# A nanobody against the ribonuclease VapC, substitution by substitution

The starting design was a 113-residue nanobody that sat against a largely helical face of the bacterial ribonuclease VapC, touching it with all three CDR loops and a framework tyrosine. All structures and binding outcomes described here came from a prediction model, and none was measured.

Target sequence: MSYFDSAYIAKFYVDEPDSEAVRRLAERLARVHCCALGRIEVAGVFHRKWREGAFSEREFHEVLAQFTDDCTAGLWTWLSVTDRLIANAAESLRTLSKRITIRSSDALHLACAREHGLRRVYTNDRRMLRAAPAFGIEAMGI

Starting nanobody: EVQLVESGGGVVQPGGSLRLSCVASRIPDGLRLVAWYRQTPGNQRDWLATISIDDETIYADSVKGRFTVSRDNAKNTVYLQMNSLRPEDTALYYCRDARHGYWGQGTLVTVSS

Co-folded model of the target and the binder:
């Protein structure tokens, strides 16, 4: 059982150099988890691709419809954002080394994975990779 | 044209068994990550089970212990073995290829005495 950050989930749908490797990784995993915040973040990736001209208007709507269908079909297991999770993420930031930079959303993802006993997080984000040990998380890229 | 075809549905008495098949044609690399669903009229499709390319499986609580998903890569086929069938299992059953988001047309299972 594994956790993808939202960028990894987005790679399932967009064509980037590592997207095929991410798709094949997802095919080995019966269940992939992500914090529910990731649903918005993935849609944000698609919107950015449209704004930047990588997607036509039709492509943007098609990919968003496909992602919506996949969420309804349960391809991705979305983990709730609760008051408890937010408090736990904030506490982790309180004890995090001042030398480690992460965004609040990154802390939420790592705290979410920890709360659900998901010790492995897939990400290419250098900030998440560096911060993950402080959360008891093995973070890795492909 | 890419197609997923479910088969093996039919009418069975409570407590009976059926084996459903999901066969793909013209899908590059064949079936890899596959899930089974069922749908009753007026409702959304309910997820039942998933099988990964490495034969890792997970089940919805409603079917765990009664249903088994398996695959035969040589035949490009995924199966759903359904045992101890109940009237509430009556539904249209679908398979789905997760890589491409393709759905089959469905196969009807009716459990009635």
């Amino acid at each position: 059982m594994s956790y993808f950050d939202s960028a990894y989930i987005a790679k399932f749908y967009v064509d980037e150099p590592d997207s095929e490797a991410v798709r094949r990784l997802a095919e080995r995993l019966a269940r992939v988890h992500c914090c529910a915040l990731g649903r918005i973040e993935v849609a944000g990736v698609f919107h950015r691709k449209w704004r930047e001209g990588a997607f036509s208007e039709r492509e943007f709507h098609e990919v968003l419809a496909q992602f919506t269908d996949d969420c309804t079909a349960g391809l991705w297991t979305w983990l709730s954002v609760t008051d408890r999770l937010i408090a736990n993420a904030a506490e982790s930031l309180r004890t995090l080394s001042k030398r480690i930079t992460i965004r609040s959303s990154d802390a939420l993802h790592l705290a979410c994975a920890r709360e659900h006993g998901l010790r492995r997080v897939y990400t290419n984000d250098r900030r998440m990779l560096r911060a993950a040990p402080a959360f008891g998380i093995e973070a890795m890229g492909i | 044209e890419v197609q997923l075809v479910e088969s093996g549905g039919g009418v069975v008495q409570p407590g009976g068994s059926l084996r459903l098949s999901c066969v793909a044609s013209r899908i590059p690399d064949g079936l890899r990550l596959v899930a089974w669903y069922r749908q009753t009229p007026g409702n959304q499709r309910d997820w039942l089970a998933t099988i990964s390319i490495d034969d890792e499986t997970i089940y919805a609580d409603s079917v765990k212990g009664r249903f088994t998903v398996s695959r035969d890569n040589a035949k490009n086929t995924v199966y759903l073995q359904m045992n101890s069938l109940r009237p509430e299992d009556t539904a249209l059953y679908y398979c789905r290829d997760a890589r491409h988001g393709y759905w089959g047309q469905g196969t009807l299972v009716t459990v009635s005495s």

Residues are numbered sequentially along each chain, without an antibody numbering scheme. At the centre of the site lay the target's Glu27. The nanobody's Arg32 and Arg99 formed salt bridges with it, Leu33 rested against it, and Ile53 hydrogen-bonded to it backbone to backbone. CDR2 covered target Arg28, Ala30 and Arg31, where a helix gave way to a loop and a strand. On another helix, the nanobody's Tyr37 and Arg96 met target Ala73 and Asp70.

Each candidate was made from the best design so far, called the template, and compared with it.

## Leu33 to Tyr

The first candidate changed Leu33 to Tyr in CDR1, and its predicted affinity was far lower. Leucine had rested against target Glu27, whereas with tyrosine the nanobody could not be placed reliably. The aromatic ring may have been too bulky for this spot. The starting design remained the template.

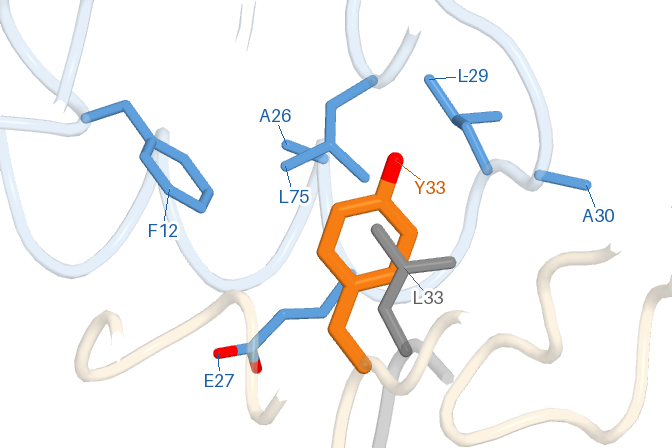
Leu33 to Tyr near target Ala26, Glu27 and Ala30, with the old side chain in gray, the new one in orange and target residues in blue. Here and below, any dashes link polar atoms that lie close in one sampled model; the description keeps to bonds found in a majority of the models.

## Ile58 to Leu

Changing Ile58 to Leu in CDR2 was predicted to be tolerated, with essentially no change. Isoleucine had touched target Ala30 and Arg31, while leucine reached only Arg31. This particular contact with Ala30 thus seemed dispensable, but with nothing gained, the template kept Ile58.

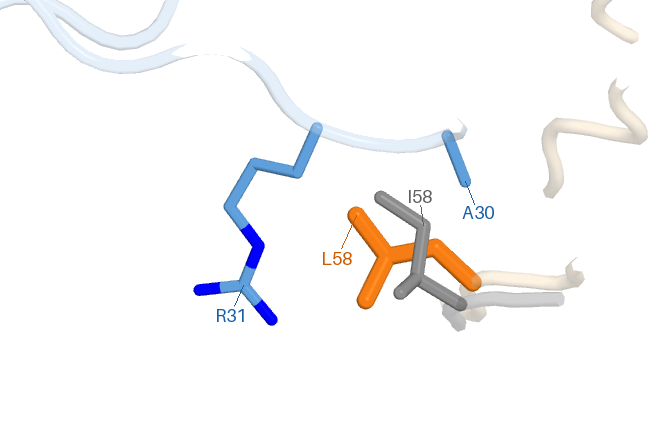
Ile58 to Leu beside target Ala30 and Arg31.

## Ile53 to Val

The substitution of Ile53 to Val, also in CDR2, was computed to be favorable. Valine preserved the backbone hydrogen bond with target Glu27 and the packing against Glu27 and Arg28, so the contacts did not explain the gain. Perhaps a shorter side chain fitted more easily against the end of the helix. This candidate became the template.

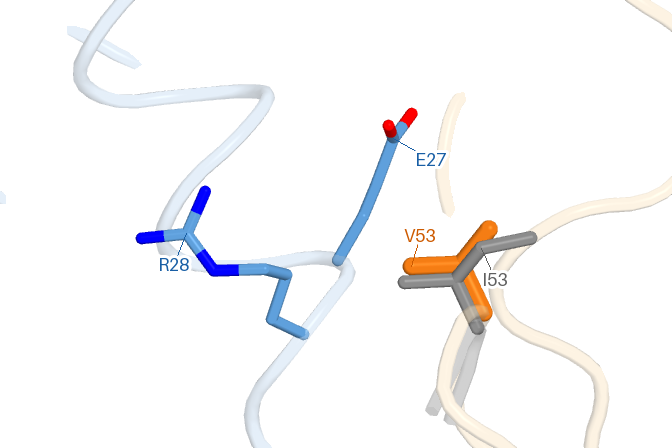
Ile53 to Val beside target Glu27 and Arg28.

## Arg32 to Ser and Glu56 to Asp

A candidate combining Arg32 to Ser in CDR1 with Glu56 to Asp in CDR2 scored far below the template. Serine still touched target Glu27 but gave up the salt bridge, and removing a positive charge near target Arg24 evidently did not compensate. Position 56 only grazed the target with either acid, and the nanobody's Ala98 gained a contact with target Leu75. The lost bridge was a natural suspect, although this pair alone could not apportion the damage. Neither substitution was kept.

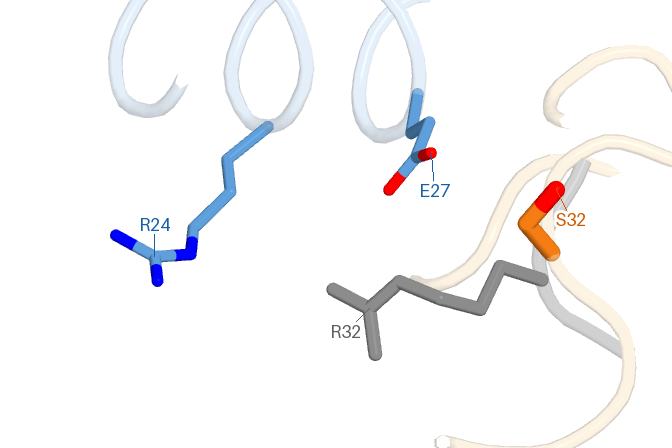
Arg32 to Ser with target Arg24 and Glu27.

## Arg32 to Tyr and Arg99 to Met

With Arg32 to Tyr in CDR1 and Arg99 to Met in CDR3, the nanobody was expected to be a much weaker binder. Both arginines had paired with target Glu27, and Arg99 with Glu20 as well. The candidate had no dependable binding arrangement, plausibly because two neutral side chains left this acidic patch without its partners. It was set aside.

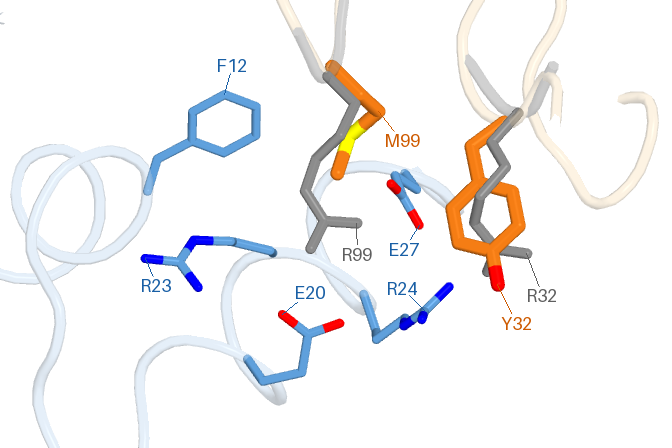
Arg32 to Tyr and Arg99 to Met, overlaid on the template's pose near target Glu20, Arg23, Arg24 and Glu27.

## Ile58 to Asp

Predicted affinity was about unchanged for Ile58 to Asp. The packing against target Ala30 and Arg31 gave way to a salt bridge with Arg31, which suggested an even trade of nonpolar contact for charge pairing. The template stayed as it was.

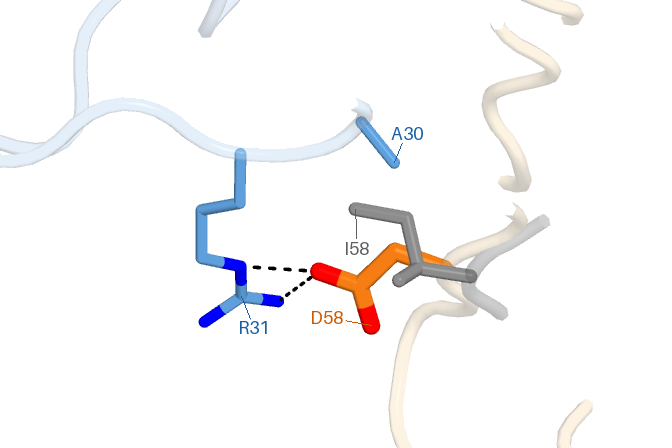
Ile58 to Asp next to target Ala30 and Arg31.

## Gly101 to Ile

In CDR3, Gly101 to Ile was predicted to be severely damaging. Glycine had merely brushed target Gln66, and with isoleucine no convincing complex emerged. Glycine allows backbone angles that branched residues resist, so the loop may have lost its shape, or there may simply have been no room. Gly101 stayed.

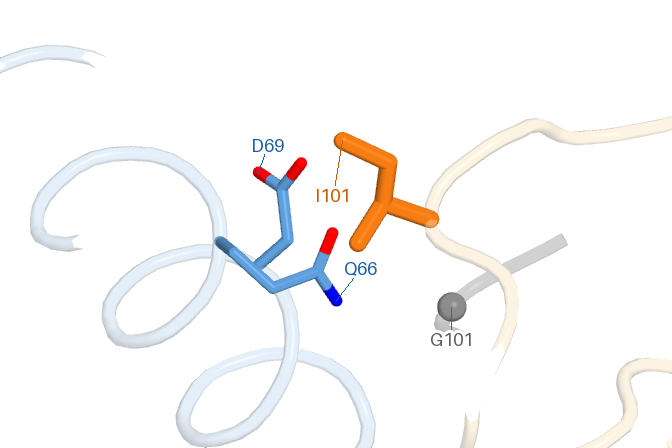
Gly101 to Ile, superimposed on the template's pose by target Gln66 and Asp69.

## Asp29 to Tyr and Ile58 to Thr

Together, Asp29 to Tyr in CDR1 and Ile58 to Thr in CDR2 were computed to be strongly unfavorable. The aspartate had formed a salt bridge with target Arg24, while tyrosine found no lasting partner. Threonine kept the contacts with target Ala30 and Arg31, and the nanobody's Ala98 picked up target Leu75. Either substitution could have been responsible, and both were dropped.

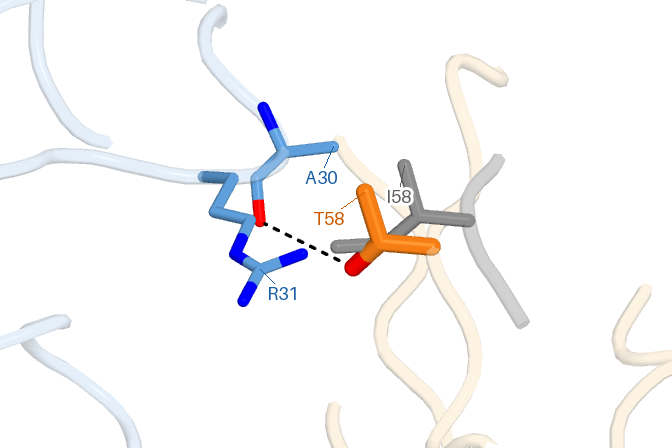
Ile58 to Thr alongside target Ala30 and Arg31.

## Ser52 to Tyr

The candidate carrying Ser52 to Tyr scored far below the template. This CDR2 serine had nestled against target Arg28 and hydrogen-bonded to its backbone. With tyrosine, the nanobody's placement became uncertain. A hydroxyl at the far end of a ring probably could not reproduce so close an approach, and the template retained serine.

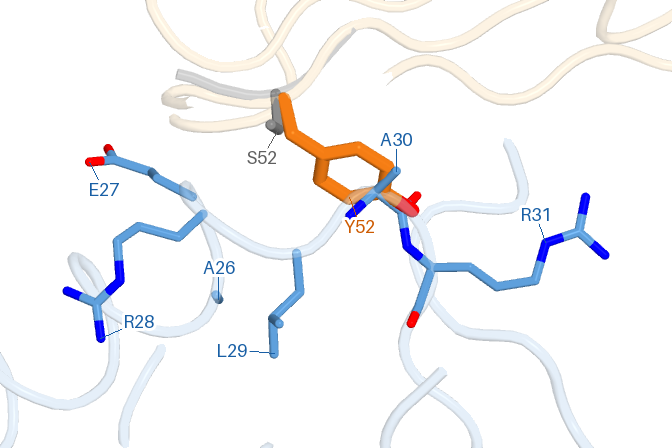
Ser52 to Tyr, laid onto the template's pose along target Ala26 through Arg31.

## Ile58 to Asn

Ile58 to Asn gave a much lower predicted affinity. Asparagine still touched target Ala30 and Arg31, leaving the drop unexplained by the contacts. One possibility was that it offered neither the nonpolar surface of isoleucine and leucine nor the charge of aspartate, a shortcoming threonine would partly share. The substitution was not carried forward.

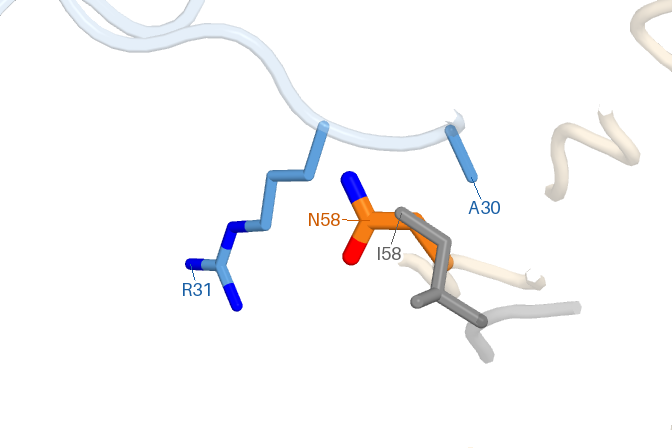
Ile58 to Asn with target Ala30 and Arg31.

## Val53 to Ser

Changing Val53 to Ser was predicted to be advantageous. Serine kept the backbone-to-backbone hydrogen bond with target Glu27 and added another to that residue's backbone, while giving up the packing against Arg28. Helix ends expose carbonyl groups, which a small hydroxyl is well suited to meet, and this may have explained the gain. Elsewhere, the nanobody's Leu33 reached target Ala30, and its Trp103 hydrogen-bonded to target Asp69. This candidate became the template.

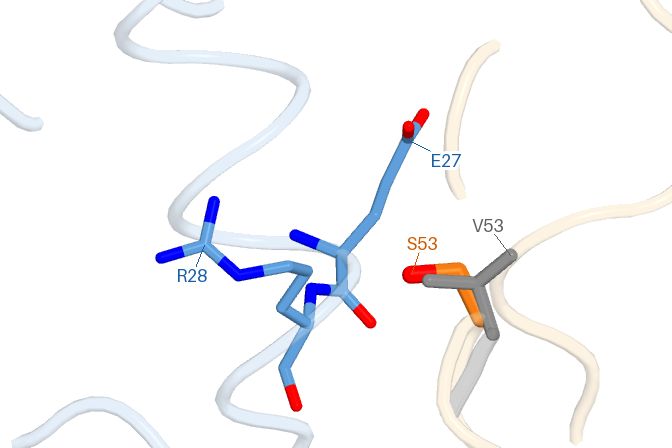
Val53 to Ser at target Glu27 and Arg28.

## Ser52 to Gly and Asp54 to Tyr

The CDR2 pair of Ser52 to Gly and Asp54 to Tyr was expected to make a far weaker binder. Ser52 had bonded to the backbone of target Arg28 and touched Arg28 and Ala30, while Asp54 had leaned on Arg28. The candidate could not be docked with confidence. The missing hydroxyl, a looser loop or the added ring could each have contributed, and the template was unchanged.

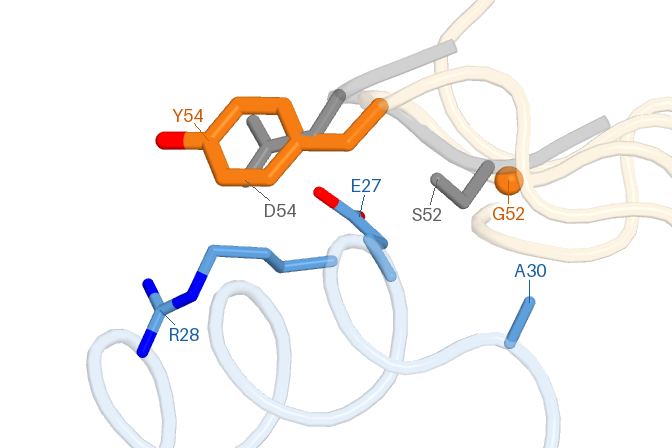
Ser52 to Gly and Asp54 to Tyr near target Glu27, Arg28 and Ala30.

## Asp29 to Glu and Leu33 to Lys

With Asp29 to Glu and Leu33 to Lys, both in CDR1, the candidate scored above the template. Lysine preserved leucine's packing against target Glu27 and Ala30 and added hydrogen bonds to the backbone of target Ala26 and Leu29. Its slender chain could apparently deliver an amino group to carbonyls where tyrosine's ring had not fitted.

The nanobody's Glu29 made no consistent contact, losing the aspartate's salt bridge with target Arg24 but also its closeness to the like-charged Glu20. Meanwhile, Ser52 gained contact with target Leu29, and Arg99 no longer held its charge close to target Arg23. The lysine bonds were an appealing explanation, but neither substitution was tested alone. Both entered the template.

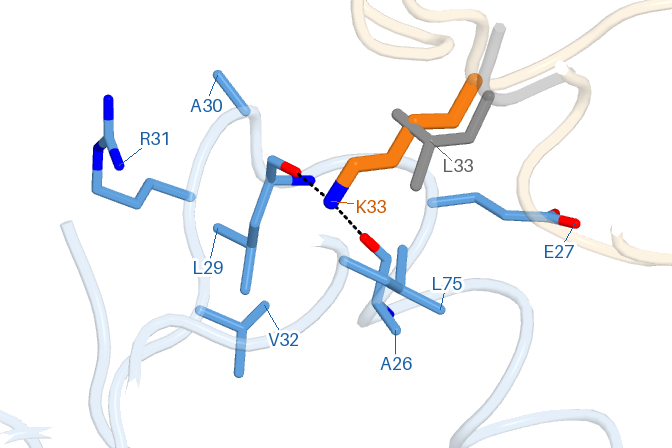
Leu33 to Lys among target Ala26, Glu27, Leu29 and Ala30.

## Ala98 to Arg

Ala98 to Arg in CDR3 was computed to be highly unfavorable. Alanine had only skimmed target Phe12 and Leu75. Arginine pressed against target Phe12 and Asp70, hydrogen-bonded to Gln66 and formed a salt bridge with Asp70. However, the nanobody's Arg96 lost its packing against Asp70 and Ala73. The two arginines may have competed for one site, so that the new contacts came at a greater cost. Ala98 was retained.

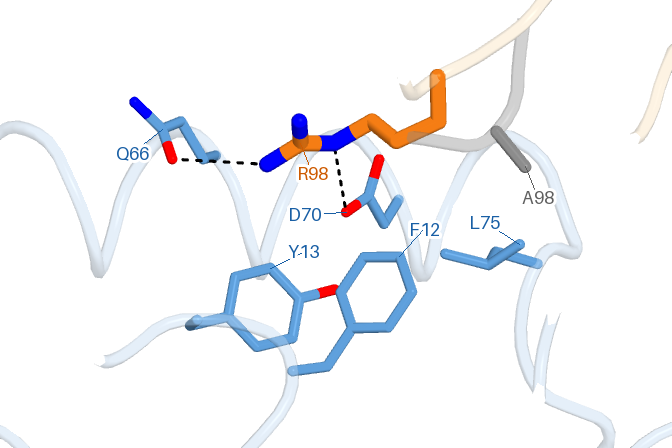
Ala98 to Arg near target Phe12, Gln66, Asp70 and Leu75.

## Arg32 to Ser

On its own, Arg32 to Ser lowered predicted affinity. Serine touched target Glu27 and hydrogen-bonded to it, but the salt bridge was gone, and the nanobody's Arg96 lost its packing against target Asp70. Arginine thus seemed worth having despite the nearby positive charge of target Arg24. The drop was milder than in the earlier pairing with Glu56 to Asp, although the templates also differed. Arg32 stayed.

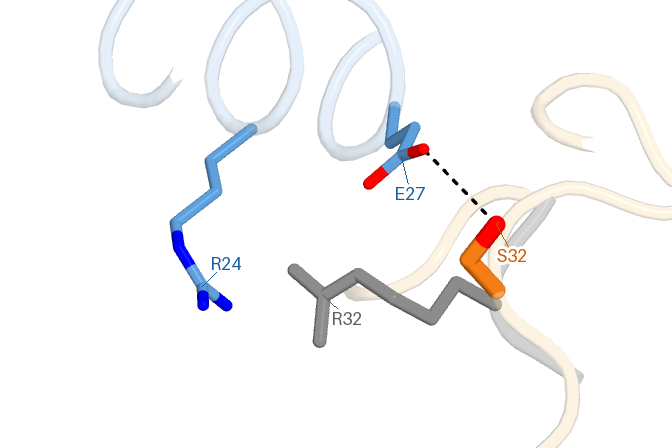
Arg32 to Ser beside target Arg24 and Glu27.

## The final design and what VapC wants from a binder

The best design carried Asp29 to Glu, Leu33 to Lys and Ile53 to Ser, the last by way of valine. Its predicted affinity was far higher than that of the starting nanobody, and its interface was modelled with confidence.

Final nanobody: EVQLVESGGGVVQPGGSLRLSCVASRIPEGLRKVAWYRQTPGNQRDWLATISSDDETIYADSVKGRFTVSRDNAKNTVYLQMNSLRPEDTALYYCRDARHGYWGQGTLVTVSS

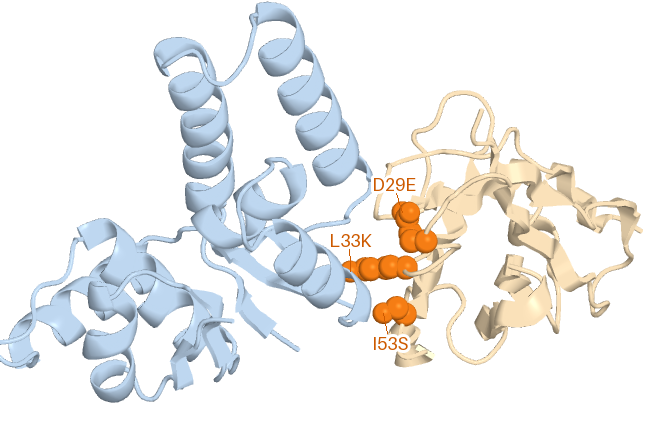
The final complex, with VapC in pale blue, the nanobody in pale orange and the substituted Glu29, Lys33 and Ser53 as orange spheres.

The predictions favored positive side chains facing the target's acids: Arg32 at Glu27, Arg99 at Glu20 and Glu27, and Arg96 at Asp69 and Asp70. Tyr37 held the backbone of target Ala73, though neither it nor Arg96 was ever varied. They also favored hydrogen-bond donors aimed at the target's backbone from Ala26 to Leu29, with small serines at nanobody positions 52 and 53 and a flexible lysine at 33, which arrived together with Glu29. Position 58, beside target Arg31, accepted isoleucine, leucine or aspartate.

The predictions argued against tyrosine at 33 or 52, asparagine at 58, removing the arginines around target Glu27, and enlarging Ala98 to arginine or Gly101 to isoleucine. Overall, they favored a binder that kept its central salt bridges and met the exposed end of the target's helix with small or slender polar side chains.